The target is a D-lactate dehydrogenase from Sphingobacteriaceae, possibly just one domain of the enzyme. The site lies on two helical stretches and the loops around them, and offers a mixture of aromatic and charged side chains. The binder is a nanobody of 121 residues, numbered sequentially rather than by an antibody scheme. Every structure here is a computed model, and every binding outcome is a prediction drawn from it, not a measurement.

Target sequence: MRAVAYSIRSFEKEPLAKANHKKHEITLISNELGIETAEYATGKEVVIISDKDKVTLDVIEKLAALGIKFITSRSLTLEHIDEKAAALHDIKLASISVSNADSATMDAKSFYSKIANDTIHNLDYWQNTKCNGDSCTISQDCESHIIAGEFQSRIDQNPA

Starting nanobody: QVQLVETGGGSVQAGDSLTLSCAASERTLSDYDIGWYRQVPGKEREPVAALRAYYGITNYADSVEGRFTISRDNAKNTMYLRMSSLKPEDTAVYYCAAGNPESGDGGYQYWGQGTQVTVSS

Predicted starting complex, target first:
């Protein structure tokens, strides 16, 4: 897939390059995503962001006008993204999934590699779903890699 | 030079709460990964909790998840480990650690001297 990654720090570059294995065409930029920088997504299908990028309605509308179909965030939650605006424009959202046990026992290098691998897994999932009109070719259960079409699931309980 | 100094250790009873503090000298920790480790005599130092500099992620060992909370106060340049529902198994020397992810070594470069936590039945 063709992607642009915003808010990239120097320590993220090598882990992302290793996880990607040249599968996707990923442009890395240090700029935060905003109205002025959304144009860097021109010609891309996927936008990769961090928890520090605020994706407001006007940013969503600009990304949609550029033909962006997917946003994945290097974060556990999507609270920084206007999820309703994304749904209105048929933009699919994903976060990363990190087990607390795995993360607490990792050194920093292993942790950043895990983040990169989860990010690329989201791109792989969307590529496999998109590129195969008949079926997924990796395993017959591509949907088992649940990236909520619009939302990360935490829907089950509503504690007070 | 960054120096880390733990405080707040002591002896408590099972079920009690205790908050450890780790003050950093001269340098803000806002861009650092921070962590708490513990060591029982005769055993290797083990990770307890981590607060990553980026991505908004905190991590806990399974043995402390739901009981311990890592946090930081950037204005005071201090990090904390709030420990609740303490068990005798939590008895250890606790160390704070800090590491800059922009460094090339991938680890924690700065360590405190440790503070003893003892939990009696």
């Amino acid at each position: 897939m063709r992607a642009v990654a915003y808010s990239i720090r120097s320590f993220e570059k090598e882990p992302l390059a290793k996880a990607n294995h040249k599968k996707h065409e990923i442009t890395l930029i240090s700029n935060e995503l905003g109205i002025e920088t959304a144009e860097y997504a021109t010609g891309k299908e996927v936008v990769i962001i961090s928890d520090k990028d605020k994706v407001t309605l006007d940013v969503i509308e600009k990304l949609a006008a550029l033909g962006i179909k997917f946003i994945t965030s290097r974060s556990l939650t999507l609270e920084h993204i206007d999820e309703k605006a994304a749904a209105l424009h048929d933009i699919k959202l994903a976060s990363i999934s990190v087990s607390n046990a795995d993360s607490a026992t990792m050194d920093a290098k292993s942790f950043y590699s895990k983040i990169a691998n989860d990010t690329i897994h989201n791109l792989d999932y969307w590529q496999n779903t998109k590129c195969n009109g008949d079926s997924c070719t990796i395993s017959q259960d591509c949907e088992s890699h649940i990236i909520a079409g619009e939302f990360q699931s935490r829907i089950d309980q509503n504690p007070a | 030079q960054v120096q880390l100094v733990e405080t707040g250790g002591g002896s408590v009873q099972a079920g009690d709460s205790l908050t450890l503090s780790c003050a950093a000298s001269e340098r803000t920790l806002s861009d650092y990964d921070i962590g708490w480790y513990r060591q029982v005599p005769g055993k290797e130092r083990e990770p307890v909790a981590a607060l990553r500099a980026y991505y908004g992620i905190t991590n806990y060992a399974d043995s402390v998840e739901g009981r311990f909370t890592i946090s930081r106060d950037n204005a005071k340049n201090t990090m904390y480990l709030r420990m609740s529902s303490l068990k005798p198994e939590d008895t250890a020397v606790y160390y704070c650690a800090a590491g800059n992810p922009e460094s090339g070594d991938g680890g924690y470069q700065y360590w405190g001297q440790g503070t003893q936590v003892t939990v009696s039945s």

Each mutant is made from the baseline, the best design so far, and compared with it.

The first mutant changes tyrosine 55 to tryptophan in CDR2. The tyrosine hydrogen-bonds to the target's Glu12 and Asp51 and lies against Arg74, Phe111, Tyr112 and Ile115. The score is essentially unchanged, so the baseline stays. Tryptophan loses the hydrogen bonds but keeps the packing and reaches target Phe11, suggesting that extra aromatic surface can offset lost polar contacts here.

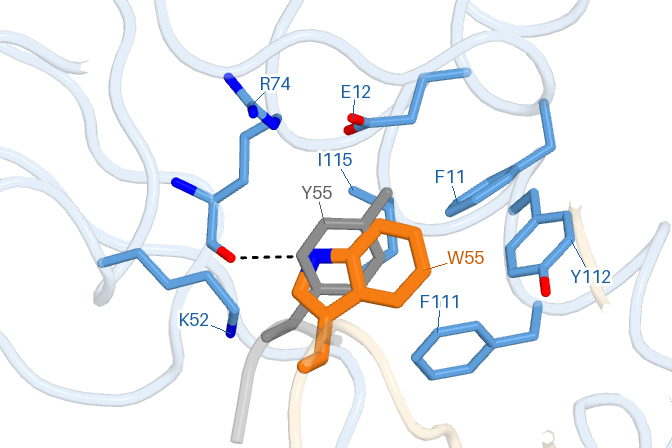
Tyrosine 55 to tryptophan near target Phe11, Glu12 and Phe111, with the old side chain gray, the new one orange and target residues blue. Dashes in these pictures mark polar contacts in a single prediction; the text goes by what most predictions agree on, which may be fewer bonds.

Next door, tyrosine 54 to glutamine replaces a ring that rests on the target's Arg9, Phe11 and Lys52 and hydrogen-bonds to Arg9. This mutant ranks lower. Glutamine bonds to the backbone of target Ser7 and touches Glu12, but gives up the ring's contacts. A flexible amide is probably a poor substitute for a flat face against these long and aromatic side chains.

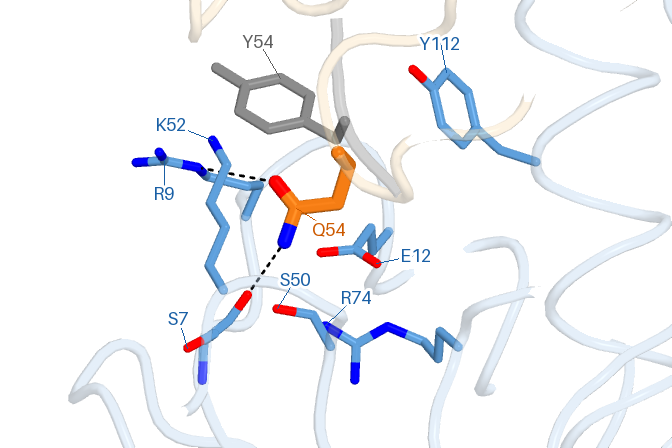
Tyrosine 54 to glutamine, with target Ser7, Arg9, Glu12 and Lys52.

In CDR3, glycine 106 to proline alters a residue whose backbone hydrogen-bonds to the backbone at target Ala108 and Lys109. The ranking holds level and glycine stays. Proline, which has no amide hydrogen to donate, only grazes Lys109, so those backbone bonds appear dispensable.

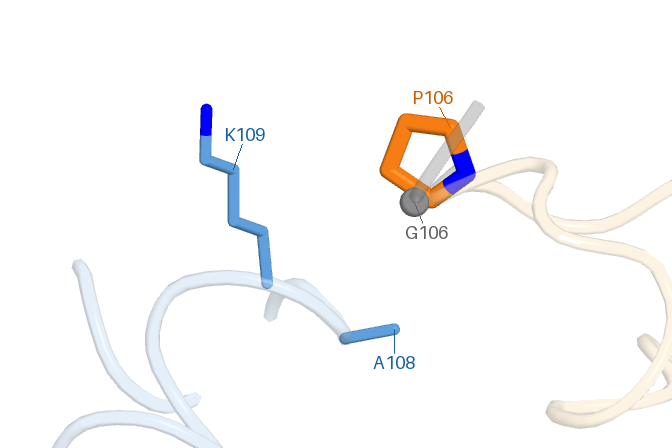
Glycine 106 to proline, beside target Ala108 and Lys109.

Arginine 52 to leucine removes a CDR2 side chain that bonds to the backbone of target Met106 and leans on Phe111. The mutation is predicted to boost binding, and it enters the baseline. Leucine sits against the target's Ala108 and Phe111, while the binder's Tyr54 trades its bond to Arg9 for bonds to Ser7 and Lys52. This largely nonpolar patch probably suits a hydrocarbon better than a charge that must shed water.

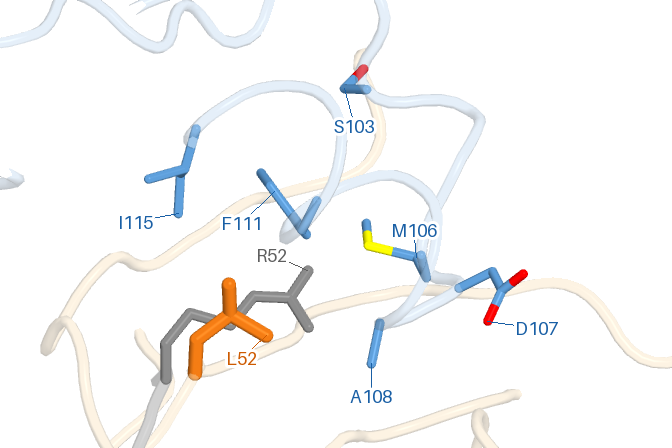
Arginine 52 to leucine, with target Met106, Ala108 and Phe111.

Tyrosine 55 to threonine shortens the side chain that now bonds to target Glu12 and contacts Tyr112 and Ile115. The mutant is far inferior by the score, and the model cannot place it reliably on the target. Since tryptophan is tolerated, the position seems to need a ring's size and reach, which a hydroxyl on a short stalk cannot supply.

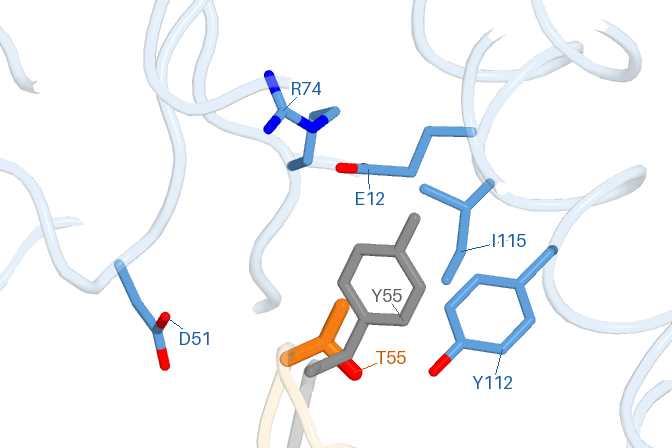
Tyrosine 55 to threonine, with target Glu12, Tyr112 and Ile115.

The CDR3 mutation glutamate 102 to tyrosine replaces a residue that forms a salt bridge with target Arg9, hydrogen-bonds to Ser10 and touches Phe11. The modelled interface deteriorates sharply. Tyrosine retains only the Phe11 contact, and the binder's Tyr54 loses its bond to target Lys52. Losing the charge pairing with Arg9 is the likely cost.

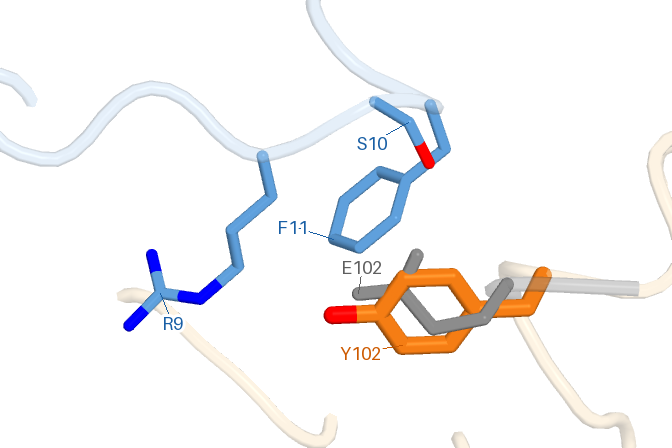
Glutamate 102 to tyrosine, facing target Arg9, Ser10 and Phe11.

In CDR1, aspartate 33 to histidine changes a hydrogen-bond partner of target Tyr112. The mutation is predicted to destabilize the complex. Histidine touches target Ala108 instead, and although new contacts form elsewhere, the binder's Tyr54 lets go of Ser7, Glu12 and Lys52. The small carboxylate may accept the tyrosine's hydroxyl in a geometry that the bulkier ring cannot match.

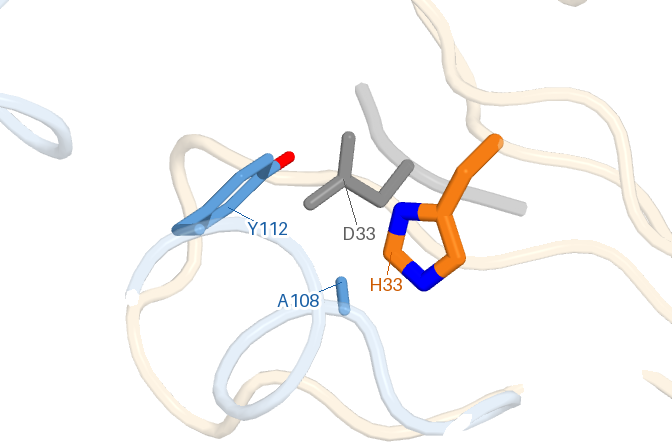
Aspartate 33 to histidine, near target Ala108 and Tyr112.

Glutamate 102 to tryptophan puts a larger ring in place of the acid that engages target Arg9, Ser10 and Phe11. It ranks much lower, with no dependable binding pose. Both aromatic replacements fare badly, which supports the idea that this position needs its negative charge more than added surface.

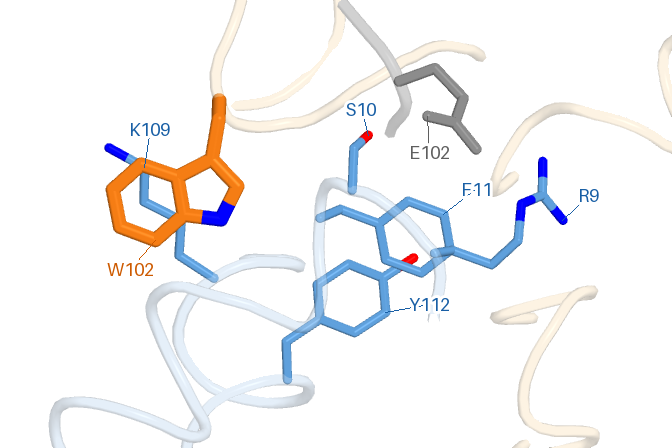
Glutamate 102 to tryptophan, laid onto the earlier design's pose beside target Arg9, Ser10 and Phe11.

Proline 101 to leucine alters the adjacent residue, which nestles against target Phe11 and Tyr112. Predicted binding is greatly diminished, and the mutant's placement is uncertain. Leucine is also nonpolar, so proline's compact shape or its restraint on the CDR3 backbone may be what counts.

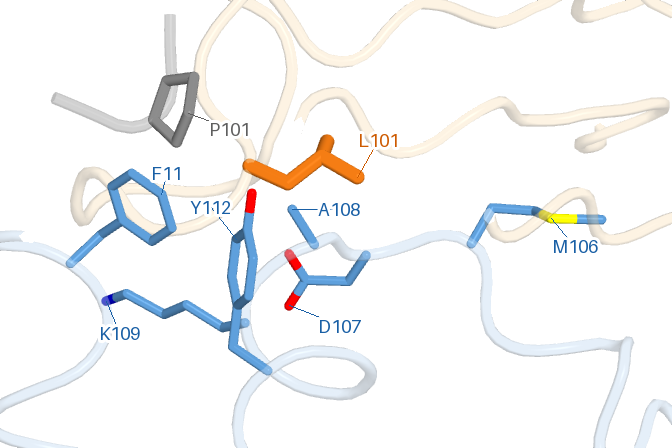
Proline 101 to leucine, laid onto the earlier design's pose near target Phe11 and Tyr112.

Glycine 106 to tyrosine adds a large side chain where the baseline only brushes target Lys109. The modelled interface improves, and the tyrosine is carried forward. It spreads over the target's Phe11, Pro15, Lys109 and Tyr112 and hydrogen-bonds to the Phe11 backbone. It apparently fills space between the two helical stretches that neither glycine nor proline reaches.

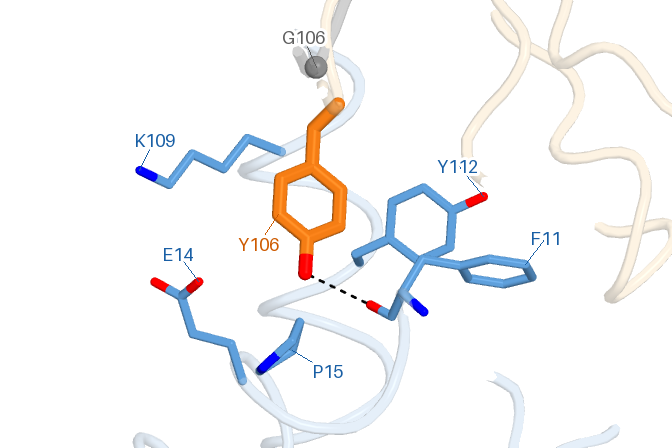
Glycine 106 to tyrosine, among target Phe11, Pro15, Lys109 and Tyr112.

A double mutant combines leucine 52 to tryptophan with isoleucine 57 to leucine. In the baseline, Leu52 touches target Phe111 and Tyr112, and Ile57 touches Leu76, Val98 and Phe111. The pair is superior by the score, and both mutations join the baseline. Trp52 covers the target's Met106, Asp107, Ala108 and Phe111, while Leu57 keeps isoleucine's partners. Broader coverage is a plausible explanation, but neither mutation is tested alone, so the credit cannot be divided.

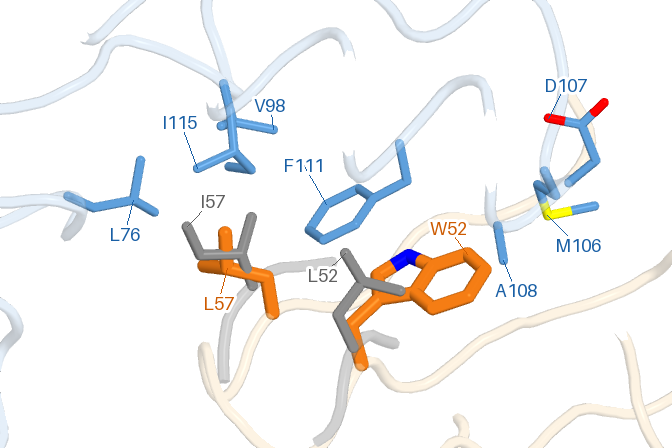
Leucine 52 to tryptophan and isoleucine 57 to leucine, with target Leu76, Val98, Met106, Ala108 and Phe111.

Tyrosine 32 to aspartate changes a CDR1 residue with no lasting contact to the target. The mutant ranks far lower. Aspartate makes no steady contact either, so the contacts do not explain the drop. The ring may support the binder's own loops.

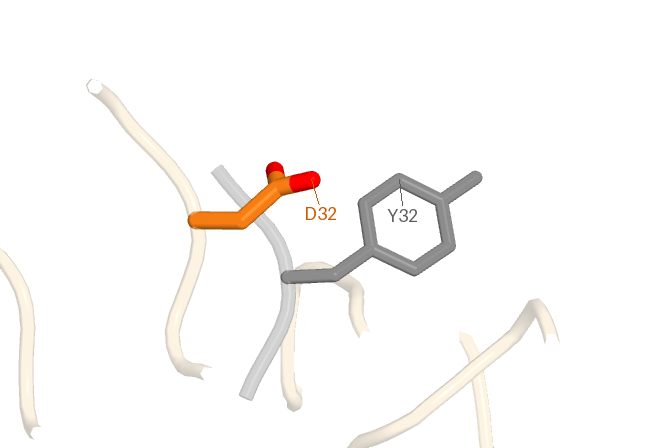
Tyrosine 32 to aspartate, with no target residue close enough to draw.

Another mutant pairs tyrosine 54 to lysine with tyrosine 106 to arginine. The first ring spans target Arg9, Phe11, Glu12 and Lys52, and the second spans Phe11, Ala108, Lys109 and Tyr112. The changes are predicted to destabilize the complex severely, and no trustworthy pose emerges. Each removes a ring and puts positive charge near a basic part of the target, so either or both could be responsible.

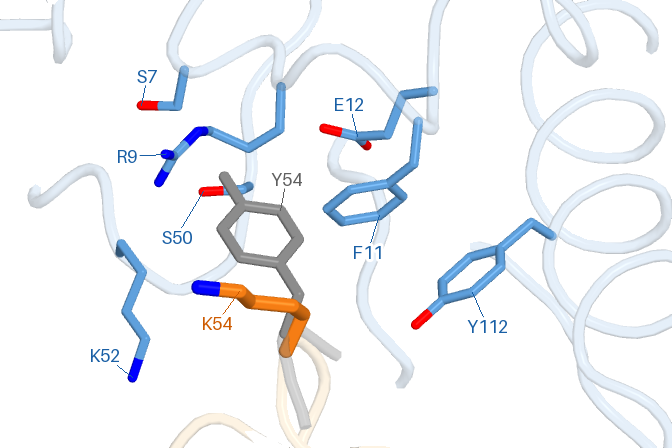
Tyrosine 54 to lysine, with target Arg9, Phe11, Glu12 and Lys52.

Tryptophan 52 to valine comes together with tyrosine 106 to lysine, replacing the rings that cover target Met106 through Ala108 and Phe111 on one side, and Phe11, Lys109 and Tyr112 on the other. The result is much inferior by the score. The binder shifts on the target, with Val52 touching Phe111 and Tyr112 and the binder's Lys106 finding no stable partner. Lost packing probably contributes, though the two effects cannot be separated.

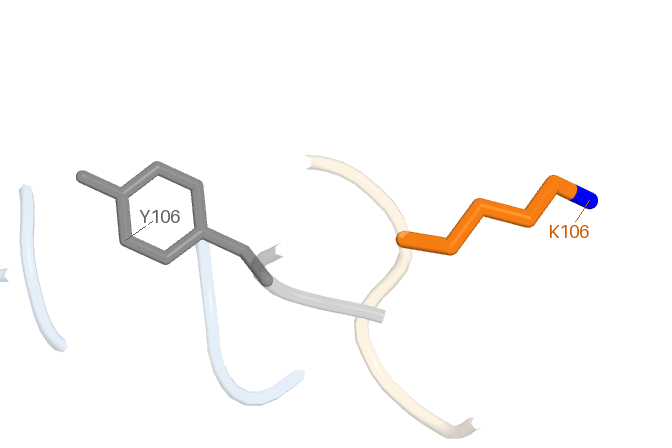
Tyrosine 106 to lysine, with the old binder laid onto the new pose and no target residue close enough to draw.

Tyrosine 106 to isoleucine replaces the ring that contacts target Phe11, Ala108, Lys109 and Tyr112, along with its bond to the Phe11 backbone. Predicted binding is about the same, and tyrosine stays. Isoleucine still meets Phe11, Ala108 and Tyr112, suggesting that nonpolar bulk matters more here than aromaticity or the hydroxyl.

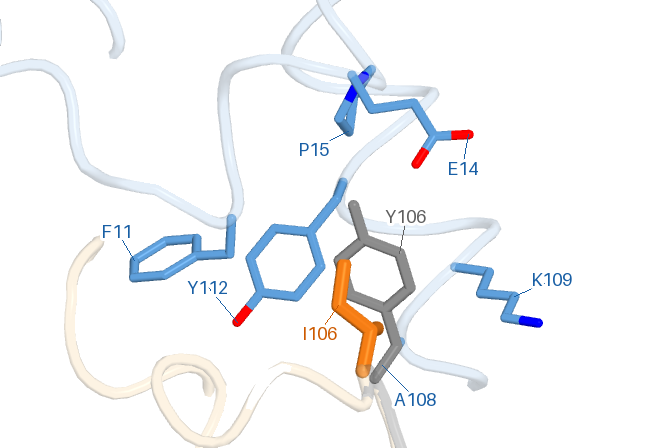
Tyrosine 106 to isoleucine, with target Phe11, Ala108 and Tyr112.

Glycine 99 to arginine introduces a long side chain at a CDR3 position that has no consistent target contact. This mutant ranks higher and becomes the baseline. Arginine lies along target Ala108 and hydrogen-bonds to Tyr112. Its reach seems to add a useful attachment to this helix, even though the binder's Tyr106 loses contact with Phe11 and Leu57 with Val98.

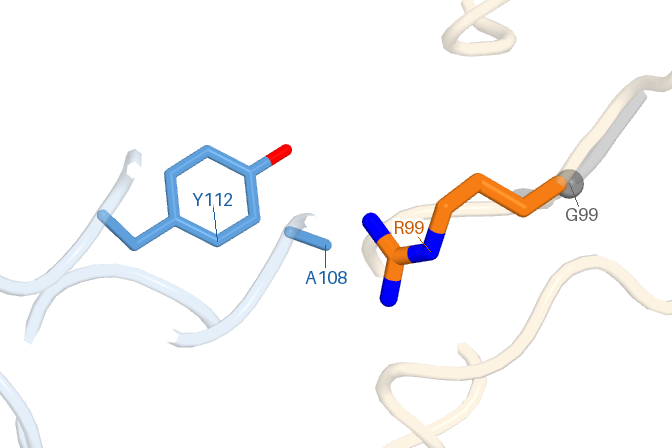
Glycine 99 to arginine, beside target Ala108 and Tyr112.

Alanine 50 to isoleucine enlarges a CDR2 residue that scarcely reaches target Met106. The score hardly moves, so alanine remains. Isoleucine makes similarly marginal contact, and the binder's Tyr106 loses its contact with target Tyr112. The added bulk appears to find little to bury.

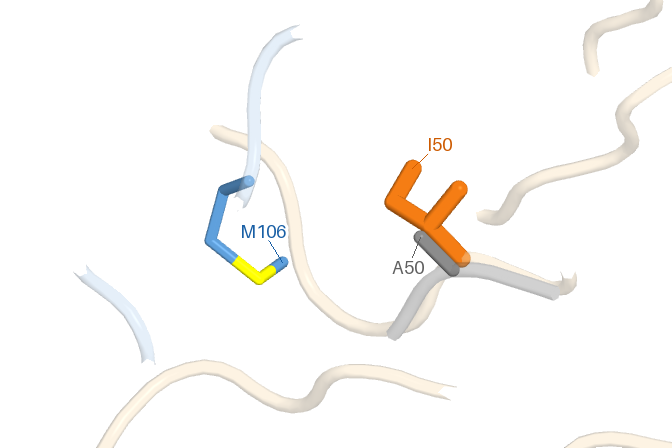
Alanine 50 to isoleucine, near target Met106.

The best design overall carries arginine 52 to tryptophan (by way of leucine), isoleucine 57 to leucine, glycine 99 to arginine and glycine 106 to tyrosine. It ranks far above the starting nanobody, and its interface is predicted with confidence.

Final nanobody: QVQLVETGGGSVQAGDSLTLSCAASERTLSDYDIGWYRQVPGKEREPVAALWAYYGLTNYADSVEGRFTISRDNAKNTMYLRMSSLKPEDTAVYYCAARNPESGDYGYQYWGQGTQVTVSS

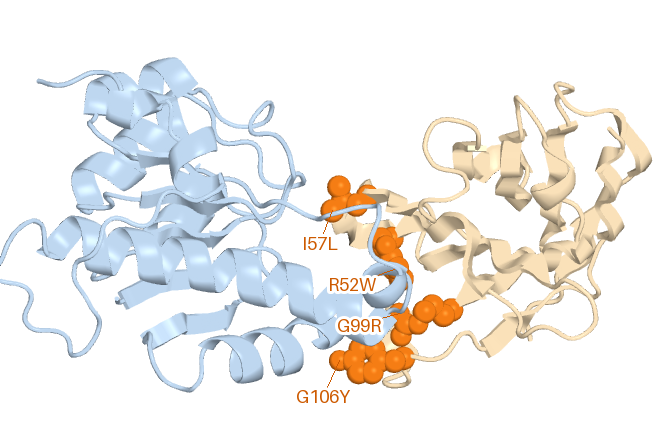
The final complex, with the target pale blue, the binder pale orange and the side chains that differ from the start as orange spheres.

For this target, the predictions favor broad nonpolar packing held in place by well-aimed polar groups. In CDR2, they favor tyrosine at 54 against the target's Arg9, Phe11 and Lys52, and a large aromatic at 55 against Glu12, Phe111 and Tyr112. Position 52 does best with a hydrophobic side chain over target Ala108 and Phe111, with tryptophan there and leucine at 57 the best combination tried. In CDR3, position 106 benefits from tyrosine or isoleucine, Pro101 should stay against target Phe11, and Glu102 should keep its salt bridge with Arg9. The binder's Asp33 and Arg99 supply hydrogen bonds to target Tyr112.

The predictions argue against swapping the rings at 54 or 55 for smaller polar residues, putting aromatics at 102, or replacing Asp33 with histidine or Pro101 with leucine. Positive charge at 54 or 106 is suspect, though it appears only in double mutants. Tyr32 is also best preserved, despite having no steady contact with the target.